Designing a minibinder against Peptidase E

An aspartate sits in a surface loop of bacterial Peptidase E, offering both its carboxylate and its backbone as hydrogen-bonding partners. Nearby lies a helix rich in lysines. Our 66-residue helical minibinder spans the two. Every structure and outcome we discuss is a computational prediction, with nothing measured.

The target: MELILGGGGDENTSLESHKLFFDLLDGSKRVLYIPIAILSEKYTPEGCLSWFSNAFKNIGHLDITMLTKFEDIGTSLNEYSGIYIGGGNTFKLLWEIKNSKFVKNVSEYEGVIYGGSAGAIIFGKDISTADHADKNDVNLKDIFSLDYLSGYNIWCHYNDSDSNHIQKLLEKGQKIISIGEDSAVYSNDGKKVKSIGANVRIHIQEKYPLKLAPQEQFELVL

The starting binder: NLDFNQLMMIALLIKNAVRYGEDPDDLQARLDDFREAVEDIEDEEDYDYLKRQAAKSQRRIDRLRQ

Co-folded model of the target and the binder:
Amino acid sequence: MELILGGGGDENTSLESHKLFFDLLDGSKRVLYIPIAILSEKYTPEGCLSWFSNAFKNIGHLDITMLTKFEDIGTSLNEYSGIYIGGGNTFKLLWEIKNSKFVKNVSEYEGVIYGGSAGAIIFGKDISTADHADKNDVNLKDIFSLDYLSGYNIWCHYNDSDSNHIQKLLEKGQKIISIGEDSAVYSNDGKKVKSIGANVRIHIQEKYPLKLAPQEQFELVL
Amino acid sequence: NLDFNQLMMIALLIKNAVRYGEDPDDLQARLDDFREAVEDIEDEEDYDYLKRQAAKSQRRIDRLRQ
Repeated sequence: MELILGGGGDENTSLESHKLFFDLLDGSKRVLYIPIAILSEKYTPEGCLSWFSNAFKNIGHLDITMLTKFEDIGTSLNEYSGIYIGGGNTFKLLWEIKNSKFVKNVSEYEGVIYGGSAGAIIFGKDISTADHADKNDVNLKDIFSLDYLSGYNIWCHYNDSDSNHIQKLLEKGQKIISIGEDSAVYSNDGKKVKSIGANVRIHIQEKYPLKLAPQEQFELVL
Repeated sequence: NLDFNQLMMIALLIKNAVRYGEDPDDLQARLDDFREAVEDIEDEEDYDYLKRQAAKSQRRIDRLRQ
């Protein structure tokens, strides 16, 4: 499984990671779009599809299927060359995942997953990095998540003003990959990450944050 | 009582904990609790799937003890 985790930018700031996602798809260009984290009366499935299609209008054509409820997943995700998991409320997203068979479905998936913001954070060890931005309105008690990056947590929408908050999480034993809105990380093995853009940092307790150069690889420390 | 989805999360946590080299005695205890909880699953397909996950986790723990 290949994994792209975006910092939560728009179609302009995320252009590089959108192109990477497109280039990793097979010739079918079949994509499952999961907007569940943002769906509400304000953010409708039609609006989400329009936004997602428009983000790729200058890159290429996608054959898009929307998944608005995890219970509507069939027996396998492997009919899709790629999966995009949209941003929104991370606690809601993880709660919906834990009330579905998505953990099983994704554990068997062999294609490329692209997660943005909340859709990126859920691939960390837990979602504690969402607490400063998202409300836990669903009262999710167990915040352990999918843990696809060797026990690292994911911090999206990174700004240098976040450094003190991240430091507090490091003191609690976390390891964090922070991702700016113009940046992403790529991994095909969950052991190494490659920086997409200029604003990816590795945070480990008692070390200065390591800012990765564009395209730089980093081997995640256990 | 744990449901299928909670047990799938536990199976994933055990898999990762083996990868991280956690204490195999602690991992075995977690797997034994997992197996006990699986016995409460009523759906036959879910039960069989979780039994296969338990077997995979046992092999991972056994390799870690080498």

That aspartate is the target's Asp147. The binder's first helix supplies most of the contacts, and its third helix reaches the target's lysines. Throughout, edited residues belong to the binder, and the residues they touch belong to the target.

Trial 1. We begin with Phe4→Met + Asn16→Asp + Tyr20→Phe. Phe4 rests against Lys101 and Lys104, while Asn16 and Tyr20 both hydrogen-bond to Asp147. The prediction suggests far poorer binding, with no reliable pose. Placing a carboxylate beside Asp147 while deleting the tyrosine hydroxyl may be costly, though we cannot separate the edits.

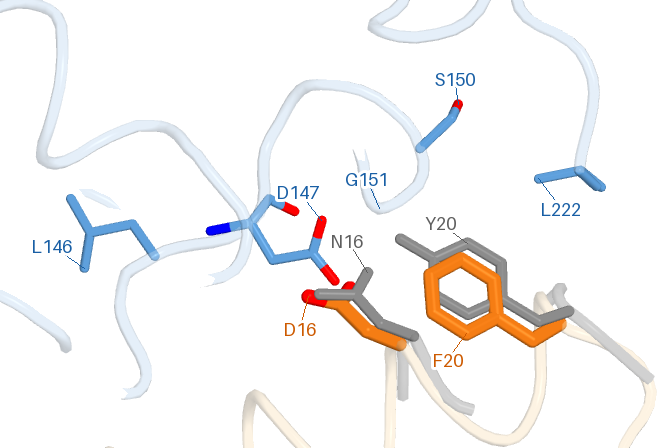
Tyr20→Phe and Asn16→Asp, overlaid on the earlier pose near Asp147 and Ser150, with old side chains gray, new ones orange and target residues blue. Dashes in these pictures mark polar contacts in a single prediction; some don't hold up in repeat predictions, and the text doesn't count them.

Trial 2. Next is Met8→Leu + Asn16→Arg. Met8 lies against Val103 and Lys104, and Asn16 bonds to the Asp147 backbone. In the model, this seems to hurt binding badly, and no trustworthy complex emerges. Arginine complements the aspartate's charge, but is perhaps too long to replace a short amide at the backbone.

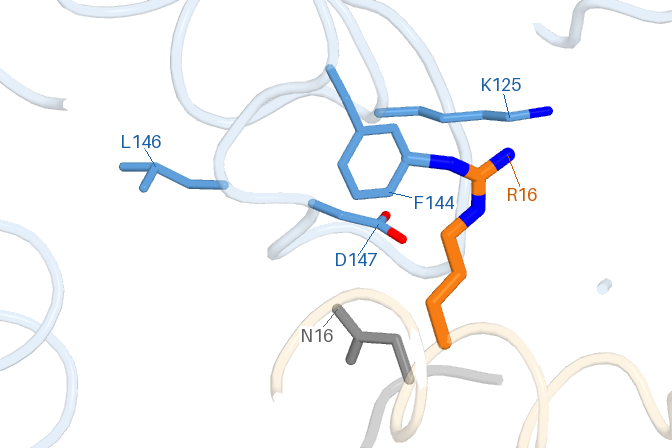
Asn16→Arg near the target's Phe144, Leu146 and Asp147.

Trial 3. Ile10→Pro + Ala29→Glu + Ala55→Glu alters one residue in each helix, none in steady contact with the target. The variant is predicted to bind far less tightly than the running best, and its placement is uncertain. Lost contacts cannot explain this, but proline may disrupt the helix that carries the interface.

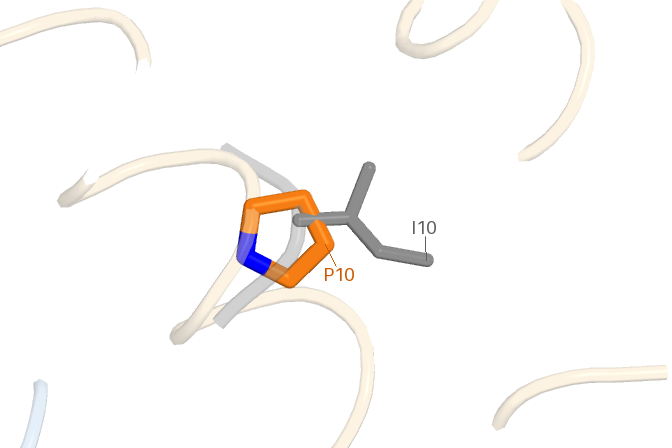
Ile10→Pro, with no target residue close enough to draw.

Trial 4. Now consider Asn5→Phe + Tyr49→Trp. Asn5 touches Lys98 and bonds to the Ser100 backbone, while Tyr49 leans on Lys104 and bonds to Glu108. Relative to the running best, the computed interaction is stronger, so we keep both edits. Phe5 covers Asn99, Ser100 and Lys101, and Trp49 stays on Lys104. Both hydrogen bonds go, as does the one from binder Asn16, but binder Leu13 reaches Phe144 and binder Glu45 pairs with Lys104. The added packing and salt bridge may outweigh the losses.

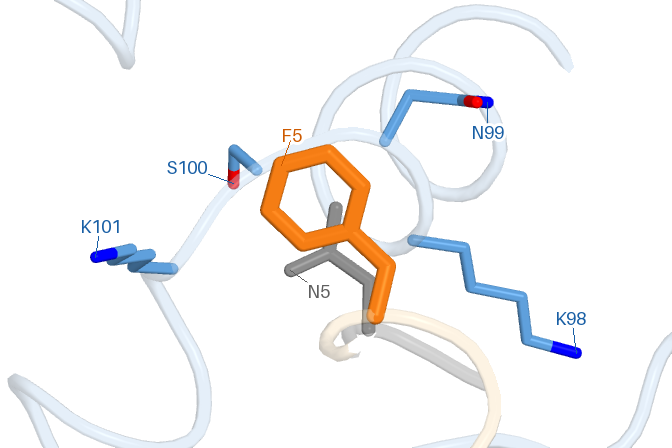
Asn5→Phe beside the target's Asn99, Ser100 and Lys101.

Trial 5. We try Leu12→Tyr + Arg19→Tyr + Tyr20→Ile. Leu12 nestles against Phe144 and Leu146, Arg19 bonds to Ser150, and Tyr20 bonds to Asp147 and the Gly151 backbone. The model reports severely impaired binding and no dependable pose. Tyrosine may crowd position 12, and isoleucine cannot supply Tyr20's side-chain hydrogen bonds.

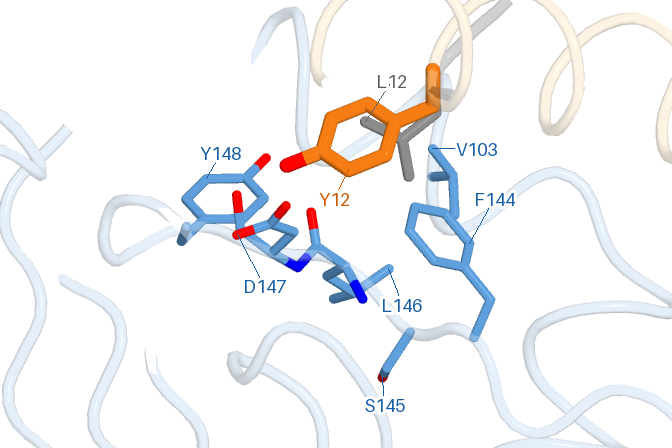
Leu12→Tyr, overlaid on the earlier pose near the target's Val103, Phe144 and Leu146.

Trial 6. Take Phe4→Met + Asn16→Ser + Tyr20→Phe. Phe4 still lies on the two lysines, Asn16 touches Asp147, and Tyr20 bonds to it. The calculation suggests much poorer binding, without a settled pose. This repeats trial 1 with a neutral residue at 16, so charge repulsion alone probably does not explain that result.

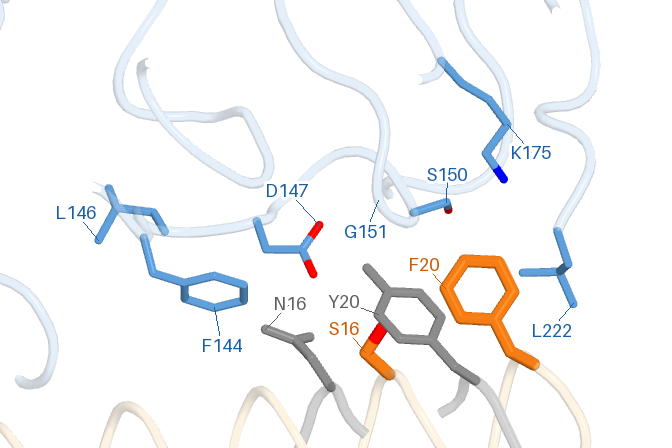
Tyr20→Phe and Asn16→Ser near the target's Asp147, Ser150 and Gly151.

Trial 7. In Phe5→Ser + Asn16→Tyr + Asp46→Glu, we replace the ring covering Asn99 through Lys101, the amide beside Asp147, and a salt-bridge partner of Lys101. This seems very harmful to predicted binding, and the binder finds no convincing position. Glutamate preserves the charge, so lost packing at 5 or excess bulk at 16 seems likelier to matter.

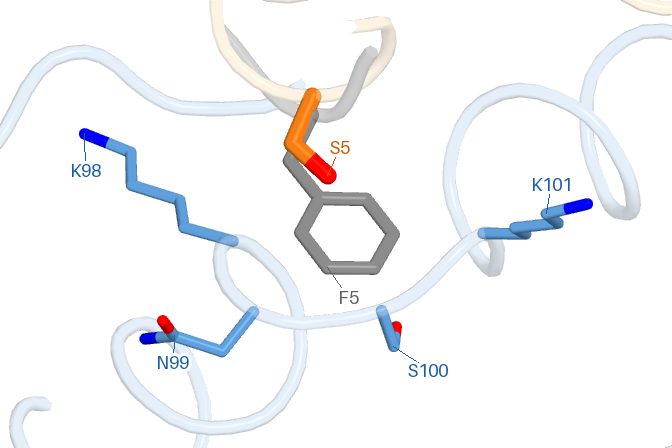
Phe5→Ser near the target's Asn99, Ser100 and Lys101.

Trial 8. Next comes Phe5→Tyr + Leu13→Ala + Asp46→Gln. Phe5 covers the same patch, Leu13 touches Phe144, and Asp46 pairs with Lys101. The modelled complex binds less tightly than the running best. Tyr5 retains the ring's contacts, but Ala13 and Gln46 make no steady ones, and binder Phe4 and Met8 slip off Lys101. A looser hold on that lysine plausibly contributes.

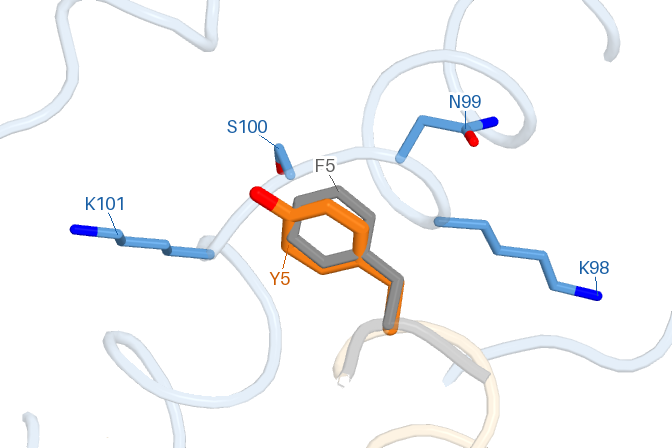
Phe5→Tyr alongside the target's Asn99, Ser100 and Lys101.

Trial 9. We turn to Met9→Ala + Leu13→Phe + Tyr20→Phe. Met9 touches Lys98 and Phe144, Leu13 shares Phe144, and Tyr20 bonds to Asp147 and Gly151. Against the running best, the predicted interaction is far weaker, with no credible pose. Again the hydroxyl is missing, although shrinking position 9 or enlarging 13 could also be responsible.

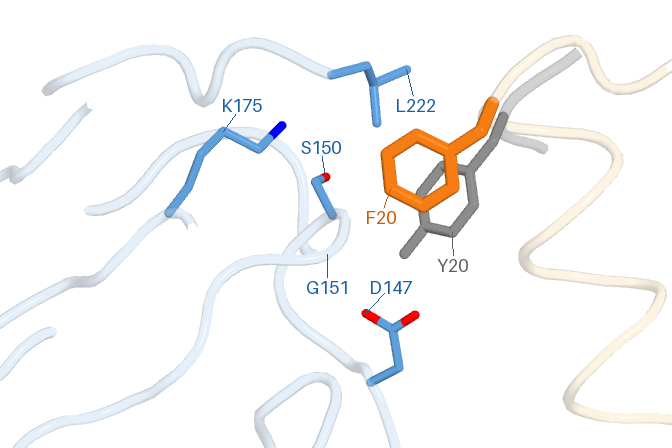
Tyr20→Phe, overlaid on the earlier pose near the target's Asp147, Gly151 and Leu222.

Trial 10. Now we make Phe5→Asn + Met8→Ala + Leu13→Asn. Phe5 lies over Asn99 through Lys101, Met8 touches Lys101, Val103 and Lys104, and Leu13 meets Phe144. The model gives greatly improved binding, and all three edits carry forward. The pose shifts. Asn5 regains the Ser100 backbone, Ala8 touches only Val103, and Asn13 bonds to the backbones of Ser145 and Leu146. Binder Met9 gains Ser145 and Leu146, and binder Leu12 gains Val103, though binder Glu45 loses its salt bridge. Perhaps the small alanine lets the helix settle where its amides can reach the backbone.

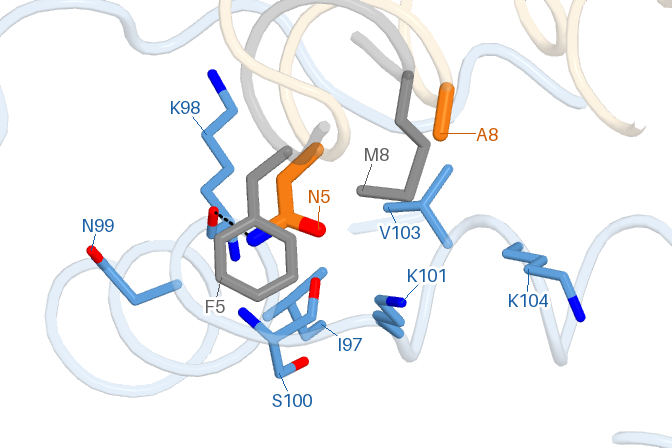
Phe5→Asn and Met8→Ala near the target's Ser100, Lys101, Val103 and Lys104.

Trial 11. Consider Phe4→Tyr + Leu12→Pro. Phe4 contacts Lys101 and Lys104, and Leu12 now sits among Val103, Ser107, Leu146 and Tyr148. The prediction points to far poorer binding and leaves the pose unresolved. Proline likely sacrifices both central packing and helix regularity, so we learn little about tyrosine at 4.

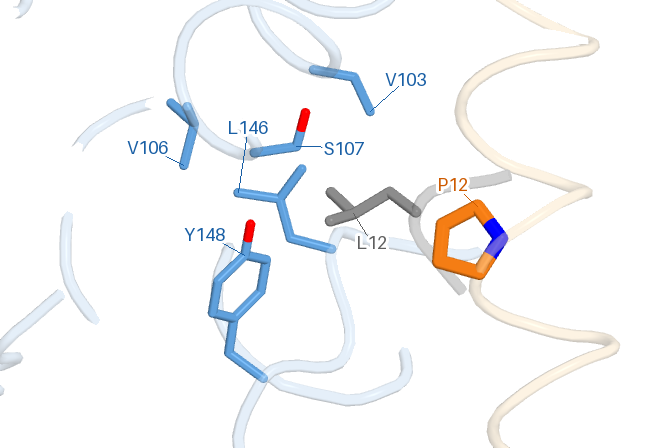
Leu12→Pro among the target's Val103, Ser107, Leu146 and Tyr148.

Trial 12. Asn13→His + Asn16→Gln changes two amides that bond to the target backbone, the first at Ser145 and Leu146, the second at Leu146 and Asp147. This seems to hurt modelled binding. His13 keeps only the Ser145 bond, and Gln16 merely grazes Asp147 and Tyr148. Polarity alone appears insufficient, since these bonds need the right reach.

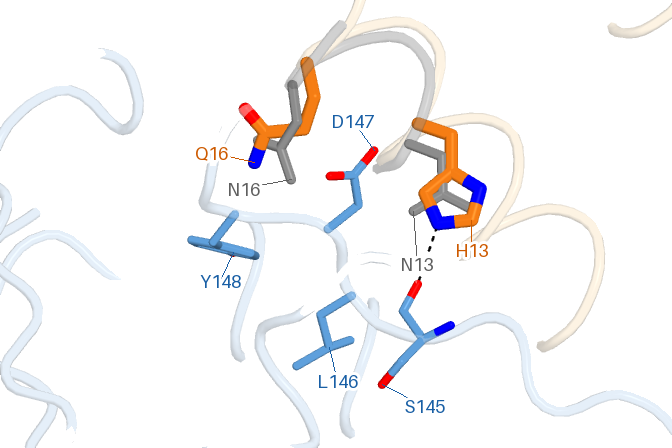
Asn13→His and Asn16→Gln along the target's loop from Ser145 to Tyr148.

Trial 13. We try Phe4→Tyr + Met9→Asn + Arg19→Glu. Phe4 lies on the lysines, Met9 touches Lys98, Val103, Ser145 and Leu146, and Arg19 now bonds to the Asp189 backbone. The complex is expected to bind much less tightly than the running best, and no pose is well supported. Asparagine may suit the greasy patch poorly, and glutamate may repel Asp189.

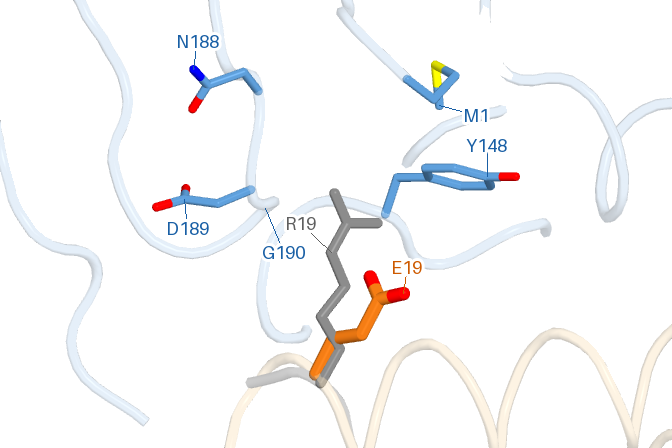
Arg19→Glu, overlaid on the earlier pose near the target's Asn188, Asp189 and Gly190.

Trial 14. Next is Asn16→Met + Tyr20→Met + Trp49→Asp. Asn16 and Tyr20 both bond to Asp147, while Trp49 rests on Lys104 and now bonds to Glu108. The computed interaction is far weaker than that of the running best, with no clear docking position. Methionines probably cannot replace those hydrogen bonds, and aspartate would bring like charge toward Glu108.

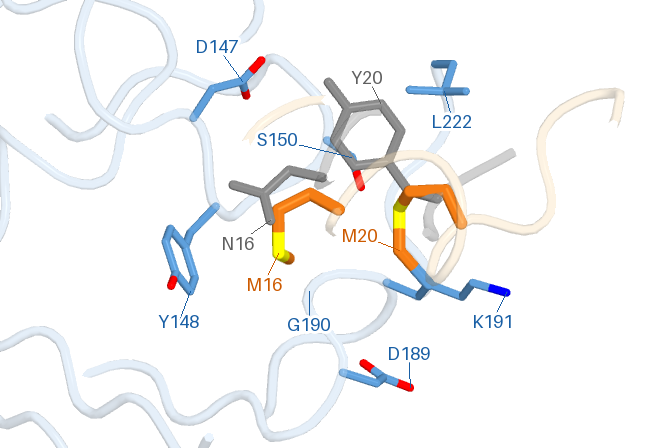
Tyr20→Met and Asn16→Met near the target's Asp147, Tyr148 and Ser150.

Trial 15. Take Met9→Asp + Arg19→Ile + Trp49→Lys. Met9's partners include Val103 and Leu146, Arg19 holds Asp189, and Trp49 spans Lys104 and Glu108. The model returns heavily impaired binding and no reliable arrangement. Burying a carboxylate against nonpolar side chains is a likely cost, alongside the loss of arginine's bond and tryptophan's ring.

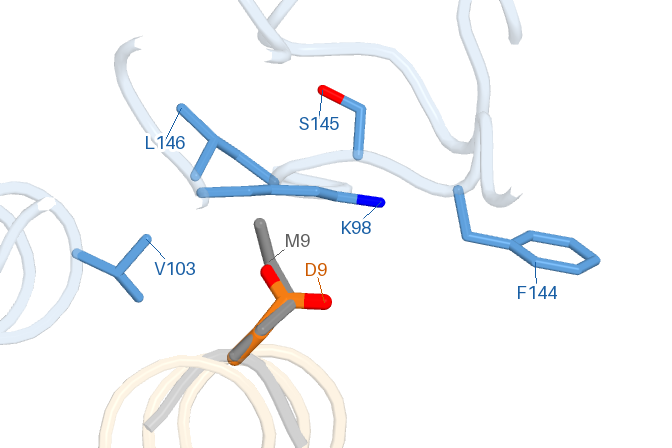
Met9→Asp, overlaid on the earlier pose near the target's Lys98, Val103 and Leu146.

Trial 16. We make Met9→Leu + Val18→Ala + Ala55→Val. Met9 touches Lys98, Val103, Ser145 and Leu146, while the other two have no steady target contact. The prediction suggests better binding, and we keep all three. Leu9 contacts just Val103 and Leu146, and Ala18 and Val55 stay off the interface. Binder Tyr20 trades Leu222 for Tyr148, binder Lys15 loses a bond to Ser107, and binder Glu22 comes near the like-charged Asp147. Leucine may fit the patch more snugly, but the contacts do not clearly explain the gain.

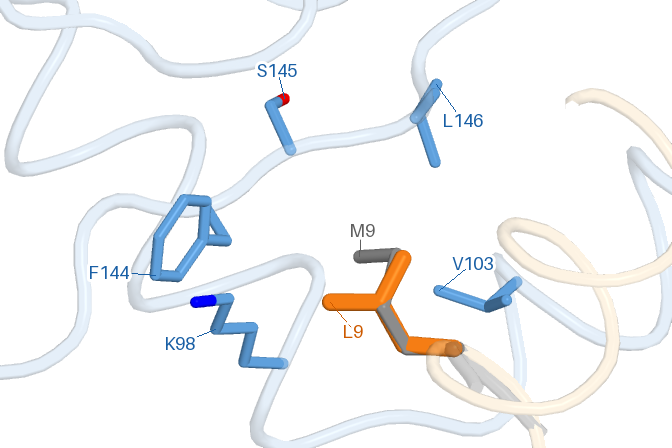
Met9→Leu near the target's Val103, Phe144 and Leu146.

This variant is the overall best, predicted to bind far better than the start, with a confidently modelled interface. It carries Met8→Ala + Met9→Leu + Leu13→Asn + Val18→Ala + Tyr49→Trp + Ala55→Val.

Its sequence: NLDFNQLALIALNIKNAARYGEDPDDLQARLDDFREAVEDIEDEEDYDWLKRQAVKSQRRIDRLRQ

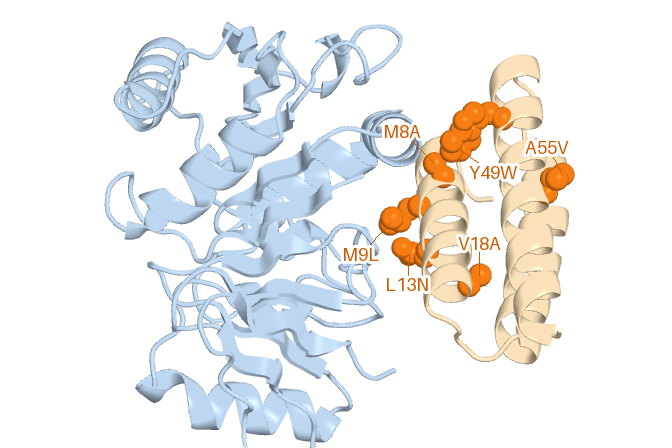
The final complex, with the target pale blue, the binder pale orange and side chains that differ from the start as orange spheres.

So what does this target want? Remembering that no edit was tested alone, the predictions favor a nonpolar center, with a small binder residue at 8 and leucines at 9 and 12 against the target's Val103 and Leu146. Around it they favor binder asparagines at 5, 13 and 16, bonding to the target backbone at Ser100 and from Ser145 to Asp147. Binder Tyr20 supplies a ring and hydroxyl around Asp147 and Tyr148, and binder Arg19 reaches Asp189. On the other side, binder aromatics at 4 and 49 lie on Lys104, and binder Asp46 pairs with Lys101. The predictions argue against combinations that put proline in the first helix, make position 9 polar, replace the amides at 13 and 16, strip Tyr20's hydroxyl, or bring acids up to the target's aspartates.